Researcher: This site on a YqcC-like domain-containing protein from Enterobacterales mixes greasy helical side chains with charged groups and exposed loop backbone. How does a nanobody cover the hydrophobic parts while satisfying the polar ones?

The target sequence is: MTLHQQVRQRLFDIEQAMRDAEIWQPQPPARAAFDSVEPFCIDTMEAQQWLQWILLPRMHALLDRDAPLPQRFALTPYFEEALPEAQALLQQLRQLDSLLGGEAHD

The starting binder is: EVQLVESGGGLVKPGGSLRLSCAASGFTFSSTSMAWFRQAPGKEREFVSAIIPGIFIYYARSVKGRFTISRDNAKNSLYLQMNSLRAEDTAVYYCAAIRSNDFDFTEEDVYYWGQGTLVTVSS

Modelled complex:
């Protein structure tokens, strides 16, 4: 599998893990929450909201455009603190971090 | 009073290297997402690279593998190491403080701009 195919699969597995943990939400946060200037929107969103409503859609969009992917990607330090009980989700996030945690050259 | 002050621009031959610096003040640098943009003569300003604290680093396709973004929180400074420079890298380079909330690296995400520093790549 290509890196893009592996990342796409991980995004789907992350969604499934969120649904299985019952933290997938039917409605987004208030529009003002998206105006945060802080990483993870830590002042306006719960960790699962940022994951569902920002990270997943933007990563899918990068893949849809065949755009470069991020490097030195590191979600697990934050999510291990924020959602320590969601171990299946954390395992998927660790795998995503492993795919994108280094520097990649085209 | 936010200030972003770029330095390190200049004239360099193709294949050469330059290191840009951006000194930041007036905000909490260590938690602020930062980016470099550039504007070549007669072109619109375009994204170059971003660093999102604690999450990731991102490069535009045209510079990936040649440019390296970094930061030094103790010095409140952002850097761009530019290697293997080409004529098409000629531009004014801008340091920027950006929102991290949509991963879309456009000028609409910028809430502070620096003044710019000129890089000319020419024989």
């Amino acid at each position: 599998m290509t890196l893009h195919q592996q990342v796409r699969q991980r995004l789907f597995d992350i969604e499934q893990a969120m649904r299985d943990a019952e933290i997938w939400q039917p409605q987004p946060p208030a529009r003002a929450a998206f105006d945060s200037v802080e990483p993870f929107c830590i002042d306006t969103m719960e960790a699962q909201q940022w994951l569902q409503w920002i990270l997943l859609p933007r990563m899918h969009a990068l893949l849809d455009r065949d755009a470069p992917l991020p490097q030195r990607f590191a979600l697990t330090p934050y999510f291990e603190e924020a959602l320590p009980e969601a171990q299946a989700l954390l395992q998927q996030l660790r795998q995503l971090d492993s795919l994108l945690g280094g520097e990649a050259h085209d | 009073e936010v200030q972003l002050v770029e330095s390190g621009g200049g004239l360099v031959k193709p294949g050469g290297s330059l290191r840009l610096s951006c000194a930041a003040s007036g905000f909490t640098f260590s938690s602020t997402s930062m980016a470099w943009f550039r504007q070549a003569p007669g072109k619109e300003r375009e994204f170059v690279s971003a660093i999102i604290p604690g999450i990731f680093i991102y490069y535009a396709r045209s510079v990936k593998g040649r440019f390296t973004i970094s930061r030094d929180n103790a010095k409140n400074s952002l850097y761009l190491q530019m290697n293997s420079l080409r004529a098409e890298d000629t531009a004014v380079y801008y340091c920027a403080a950006i929102r991290s909330n949509d991963f879309d690296f456009t000028e609409e995400d910028v809430y502070y701009w620096g003044q710019g520093t000129l890089v000319t790549v020419s024989s």

Modeller: All structures and binding effects here are computed predictions, not experimental findings. Numbering runs sequentially along each chain, without an antibody scheme. Each round makes substitutions in the working design, the best binder so far, and is compared with it.

Researcher: Binder D104, in CDR3, only grazes target R58. Will D104->F let the binder engage the target more strongly?

Modeller: No, far less strongly, by prediction, so D104 stays. The phenylalanine cannot be placed reliably, so contacts offer no explanation.

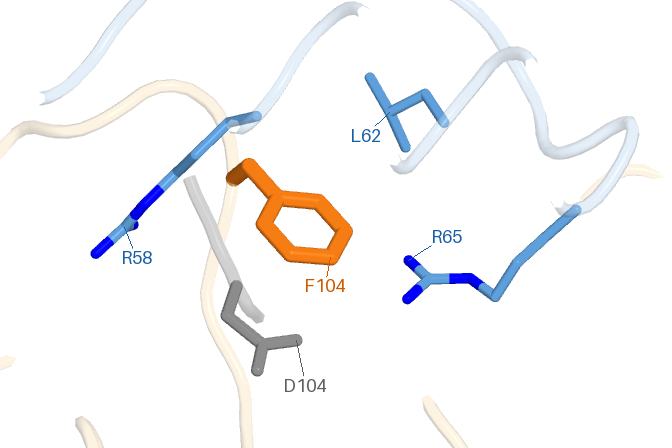
D104->F near target R58, L62 and R65, with the old side chain gray, the new one orange and target residues blue. In every panel, a dashed line is a polar contact in that particular model; a bond that most other predictions lack is treated as absent in the text.

Researcher: In CDR3, F103 rests against the target's helical W50, I54, L55 and R58. Does F103->W make a weaker binder?

Modeller: Not weaker; predicted stronger, in fact, and it enters the working design. Tryptophan trades target I54 for M59, and binder N101 gains a backbone hydrogen bond to target R58. The larger ring probably fills this hydrophobic surface better.

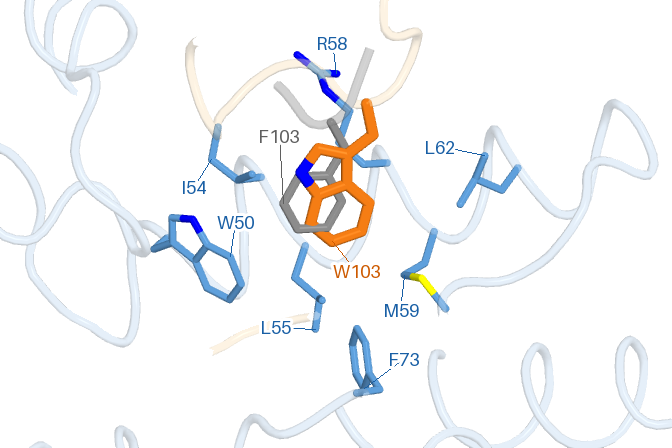
F103->W among target W50, I54, L55, R58 and M59.

Researcher: CDR1's S31 brushes target E38 and P39, while CDR3's D102 forms a salt bridge with target R58. Is S31->E + D102->T neutral for binding?

Modeller: No, it's predicted to be detrimental, and neither is kept. E31 sits near the like charge of target E38. T102 replaces the salt bridge with a backbone hydrogen bond to target R58, while binder N101 loses its own. Repulsion is plausible, but neither substitution is isolated.

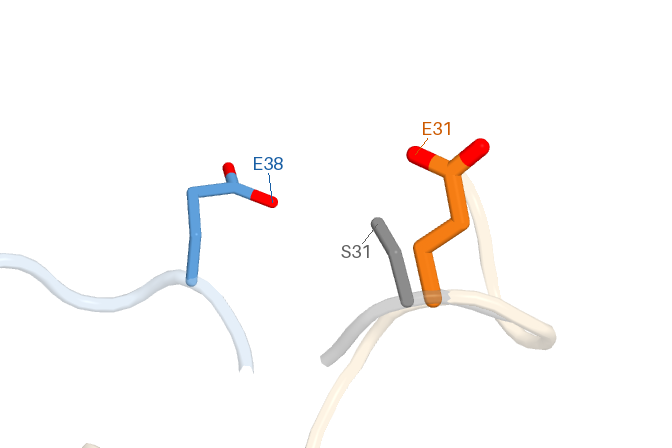
S31->E beside target E38.

Researcher: Starting again from that salt bridge to target R58, how would binding shift with D102->Y?

Modeller: It is predicted to strengthen, so Y102 is carried forward. Its backbone hydrogen-bonds to target R58. Binder S100 gains contacts with target V37, E38 and P39, though binder N101 loses its bond to target F34. The benefit may come from CDR3 settling differently rather than from the ring itself.

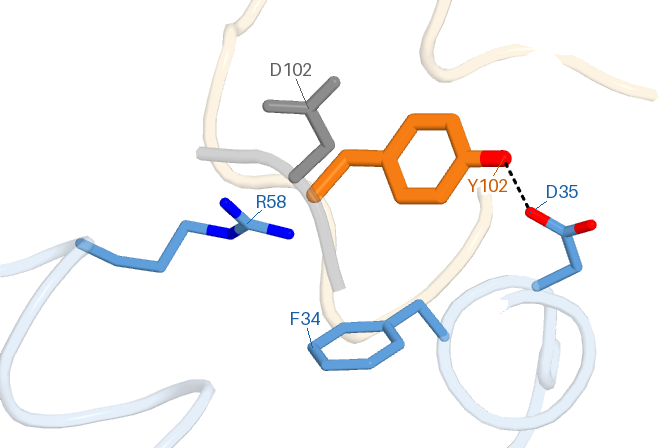
D102->Y near target F34, D35 and R58.

Researcher: CDR3's Y111 leans on target V37. Will Y111->L make the binder hold more strongly?

Modeller: No, about as strongly in the model, and Y111 stays. Leucine also reaches target V37, suggesting that either hydrophobic side chain serves.

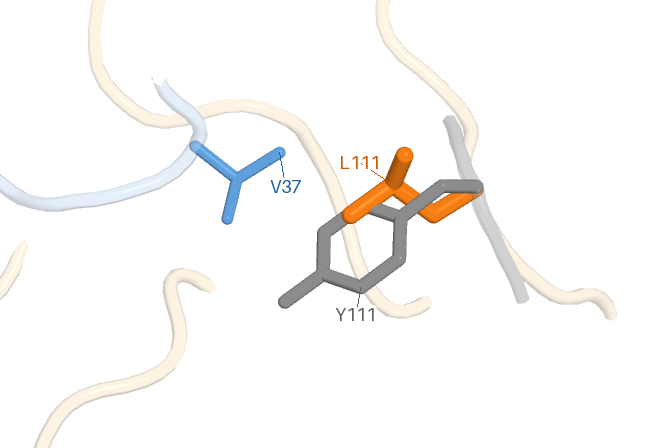
Y111->L beside target V37.

Researcher: CDR2's Y58 lies along target P68, L69 and P70 and hydrogen-bonds to the P68 backbone. I wonder whether Y58->F weakens the binder.

Modeller: Yes, it is predicted to be far weaker, so we retain Y58. Phenylalanine keeps only target P70, and CDR3 contacts rearrange. The missing hydroxyl probably anchors the ring against this target loop.

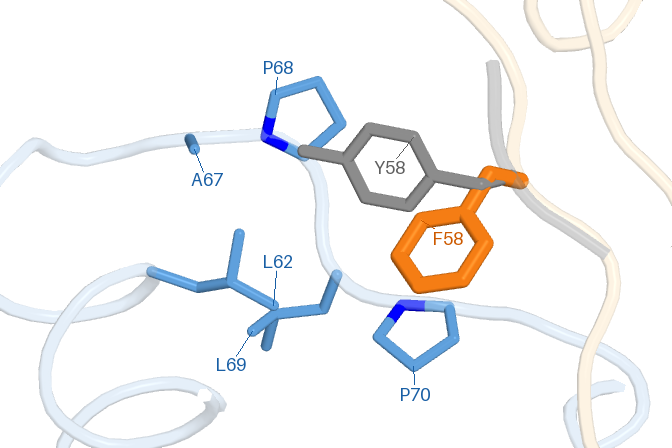
Y58->F near target L62, P68, L69 and P70.

Researcher: CDR3's N101 hydrogen-bonds to target W50, R58 and the backbone of S36, E38 and F40, and touches C41 and I54. Is N101->M a neutral change?

Modeller: No, it's highly detrimental in the prediction, and is dropped. Methionine touches target F34, S36 and I54 without those hydrogen bonds, and binder S100 loses contacts too. The exposed target backbone seems to need a polar partner.

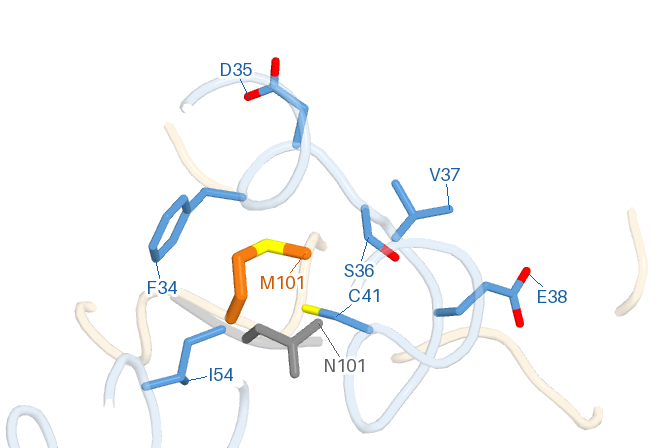
N101->M among target F34, S36, E38, C41 and I54.

Researcher: CDR2's I55 nestles against target P39, F40 and W50, pairing backbones with A74. What would I55->W do to binding?

Modeller: It is expected to weaken greatly, so I55 remains. Tryptophan keeps the backbone pairing and reaches target L55 and L75, but leaves P39, while binder S100 and N101 each lose a contact. Its bulk may disturb the neighbouring CDR3.

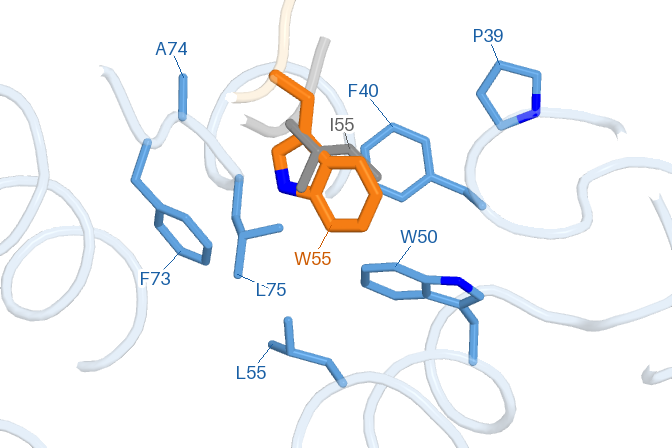
I55->W among target P39, F40, W50, L55, A74 and L75.

Researcher: CDR2's G54 skims target F40 and A74. CDR3's S100 hydrogen-bonds to the backbone of target V37 and touches E38 and P39. Will G54->Q + S100->P give stronger engagement?

Modeller: Yes, stronger, as modelled, and both join the working design. Q54 meets target P39, and P100 meets target V37. Binder S31 also gains target P39 as binder P53 and I55 release it. Binder N101 and Y102 gain bonds to the target F34 backbone, though N101 loses target E38. Proline may stiffen CDR3 usefully, but the credit belongs to the pair.

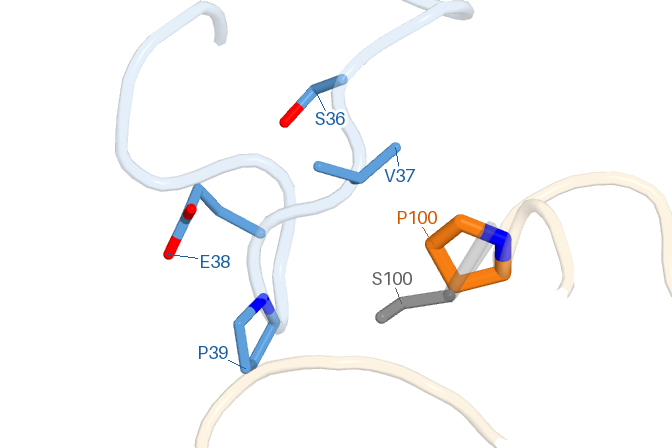
S100->P beside target S36, V37, E38 and P39.

Researcher: Binder Y102 now hydrogen-bonds to target D35, the F34 backbone and, through its own backbone, R58. Could you tell me whether Y102->F makes a weaker binder?

Modeller: Not weaker, just equivalent by prediction, so Y102 stays. Phenylalanine rests on target F34 without those bonds, and binder W103 loses target L55. This hydroxyl appears dispensable, unlike that of binder Y58.

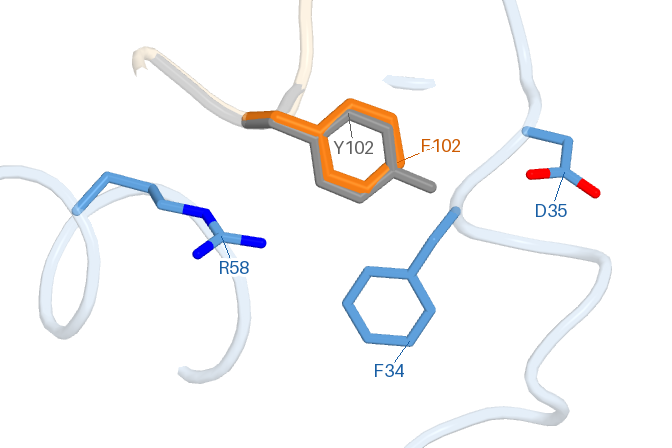
Y102->F near target F34, D35 and R58.

Researcher: Given those same bonds to target F34, D35 and R58, is the reversal Y102->D neutral?

Modeller: Yes, computed as neutral, and the working design is unchanged. Aspartate keeps the backbone bond and restores the salt bridge to target R58. Tyrosine's earlier advantage apparently depends on its surroundings, which now include binder Q54 and P100.

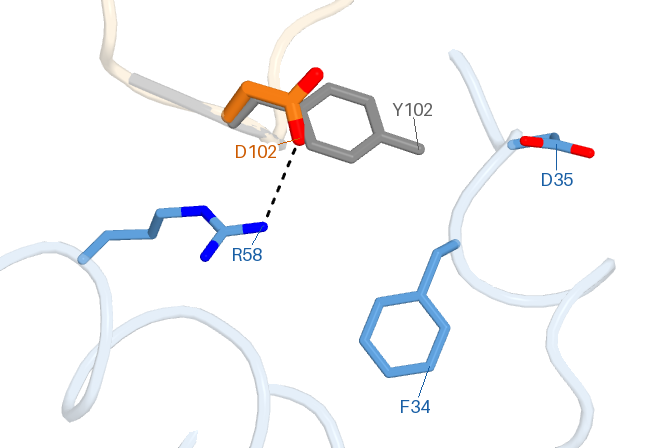
Y102->D near target F34, D35 and R58.

Researcher: Binder P100 touches target V37. Binder N101 bonds to target R58 and the F34 and S36 backbone, and touches I54. How would binding shift with P100->N + N101->Q?

Modeller: It would likely weaken sharply, the model says, so neither is adopted. N100 bonds to the target E38 backbone. Q101 keeps target S36, I54 and R58 and adds C41, but both it and binder Y102 lose target F34. The longer amide may fit poorly, or losing proline may loosen the loop.

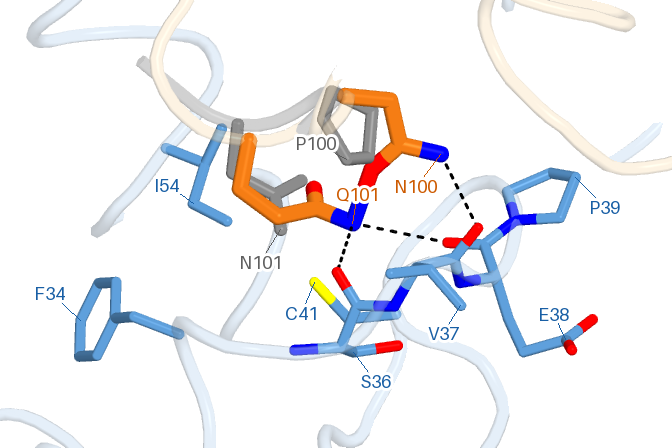
P100->N + N101->Q near target F34, S36, V37, E38, C41 and I54.

Researcher: Binder Q54 sits against target P39. Will Q54->V let it engage more strongly?

Modeller: No, about as strongly in the prediction, so Q54 remains. Valine touches target P39 and F40, suggesting that modest packing suffices without an amide.

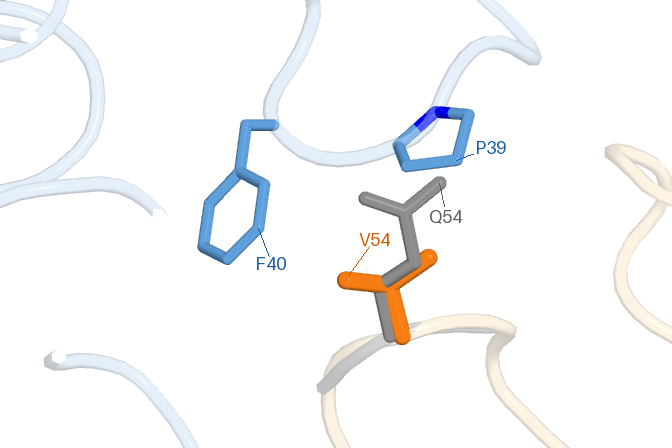
Q54->V beside target P39 and F40.

Researcher: Binder W103 covers target L55, R58 and M59, with a backbone bond to R65, while CDR3's F105 hardly reaches target L62. Does W103->L + F105->Q weaken the binder?

Modeller: Yes, predicted binding is far weaker, and the pair is discarded. L103 touches target R58, M59, L62 and P70 but loses L55 and R65. Q105 makes only glancing contacts, and contacts with target P39 and F34 are lost elsewhere. Losing the broad tryptophan ring may matter, though either substitution could be responsible.

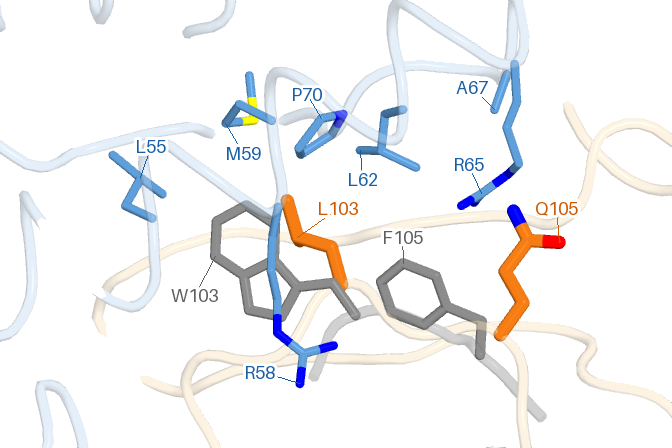
W103->L + F105->Q among target L55, R58, M59, L62, R65 and P70.

Researcher: Binder N101 holds the target F34 and S36 backbone, and binder W103 covers target L55, R58 and M59. Is N101->W + W103->M neutral?

Modeller: No, it's modelled as detrimental, and neither is kept. W101 retains the bond to target F34 and lies against F34, I54 and R58, but loses S36. M103 touches only target R58. Lost hydrogen bonding and thinner helix coverage may both contribute.

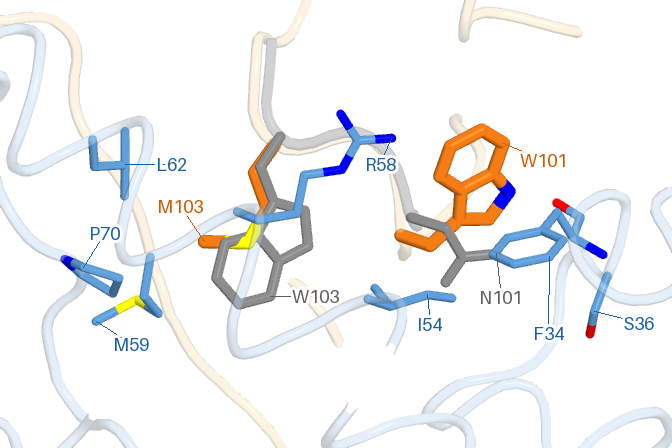
N101->W + W103->M near target F34, S36, I54, R58 and M59.

Researcher: CDR2's F56 presses against target P70 and F73. How would binding respond to F56->S?

Modeller: It is predicted to weaken greatly, so F56 stays. Serine keeps only target F73. Binder Y58 loses target L62, and binder S31 and Q54 lose target P39. The ring probably helps seat CDR2 as well as covering hydrophobic surface.

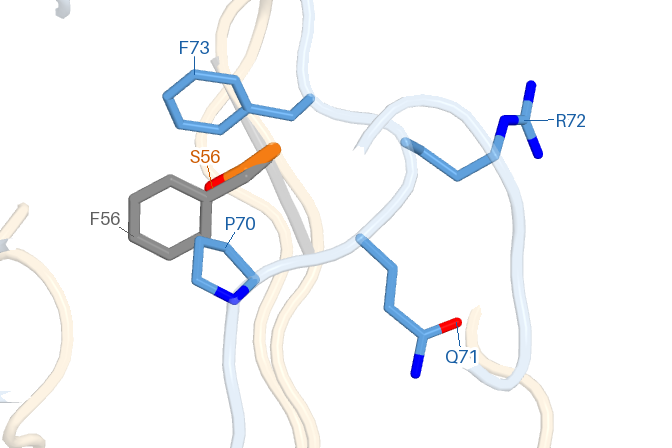
F56->S beside target P70, Q71, R72 and F73.

Researcher: Binder S31 touches target P39. Will S31->G let the binder engage more strongly?

Modeller: No, about as strongly, as computed, and S31 stays. Glycine merely grazes target V37 and P39, so the serine contact seems to contribute little.

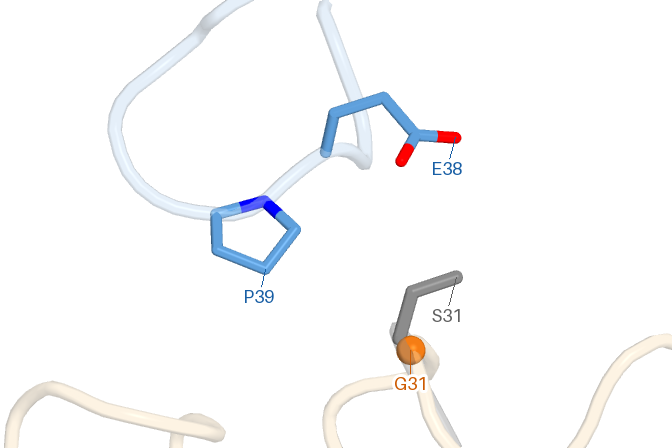
S31->G near target E38 and P39.

Researcher: Which design comes out best overall?

Modeller: The one carrying G54->Q + S100->P + D102->Y + F103->W. It is predicted to bind far better than the start, with a confidently modelled interface.

Its sequence is: EVQLVESGGGLVKPGGSLRLSCAASGFTFSSTSMAWFRQAPGKEREFVSAIIPQIFIYYARSVKGRFTISRDNAKNSLYLQMNSLRAEDTAVYYCAAIRPNYWDFTEEDVYYWGQGTLVTVSS

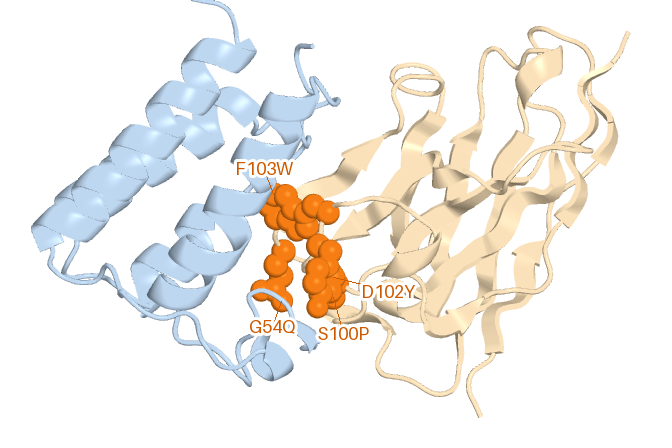
The final complex, with the target pale blue, the binder pale orange and side chains that differ from the start as orange spheres.

Researcher: What does this target want from a binder?

Modeller: The predictions favor an interface carried by CDR2 and CDR3. In CDR2, they favor I55 over a bulkier ring, an aromatic F56 against target P70 and F73, and Y58 with its hydroxyl on the target P68 backbone. Binder I55 and I57 also pair backbones with target A74 and Q71.

In CDR3, they favor the short amide of N101 against the target's loop backbone and a broad W103 over target L55, R58 and M59. Binder P100 and Q54 are favored as a pair, although valine serves equally at 54. The binder also tolerates glycine at 31, phenylalanine or aspartate at 102, and leucine at 111.

They disfavor stripping the binder's Y58 hydroxyl or F56 ring, and placing tryptophan at 55, methionine at 101 or phenylalanine at 104. Smaller side chains at binder 103 and an acid beside target E38 also look unfavorable, though that evidence comes only from paired substitutions.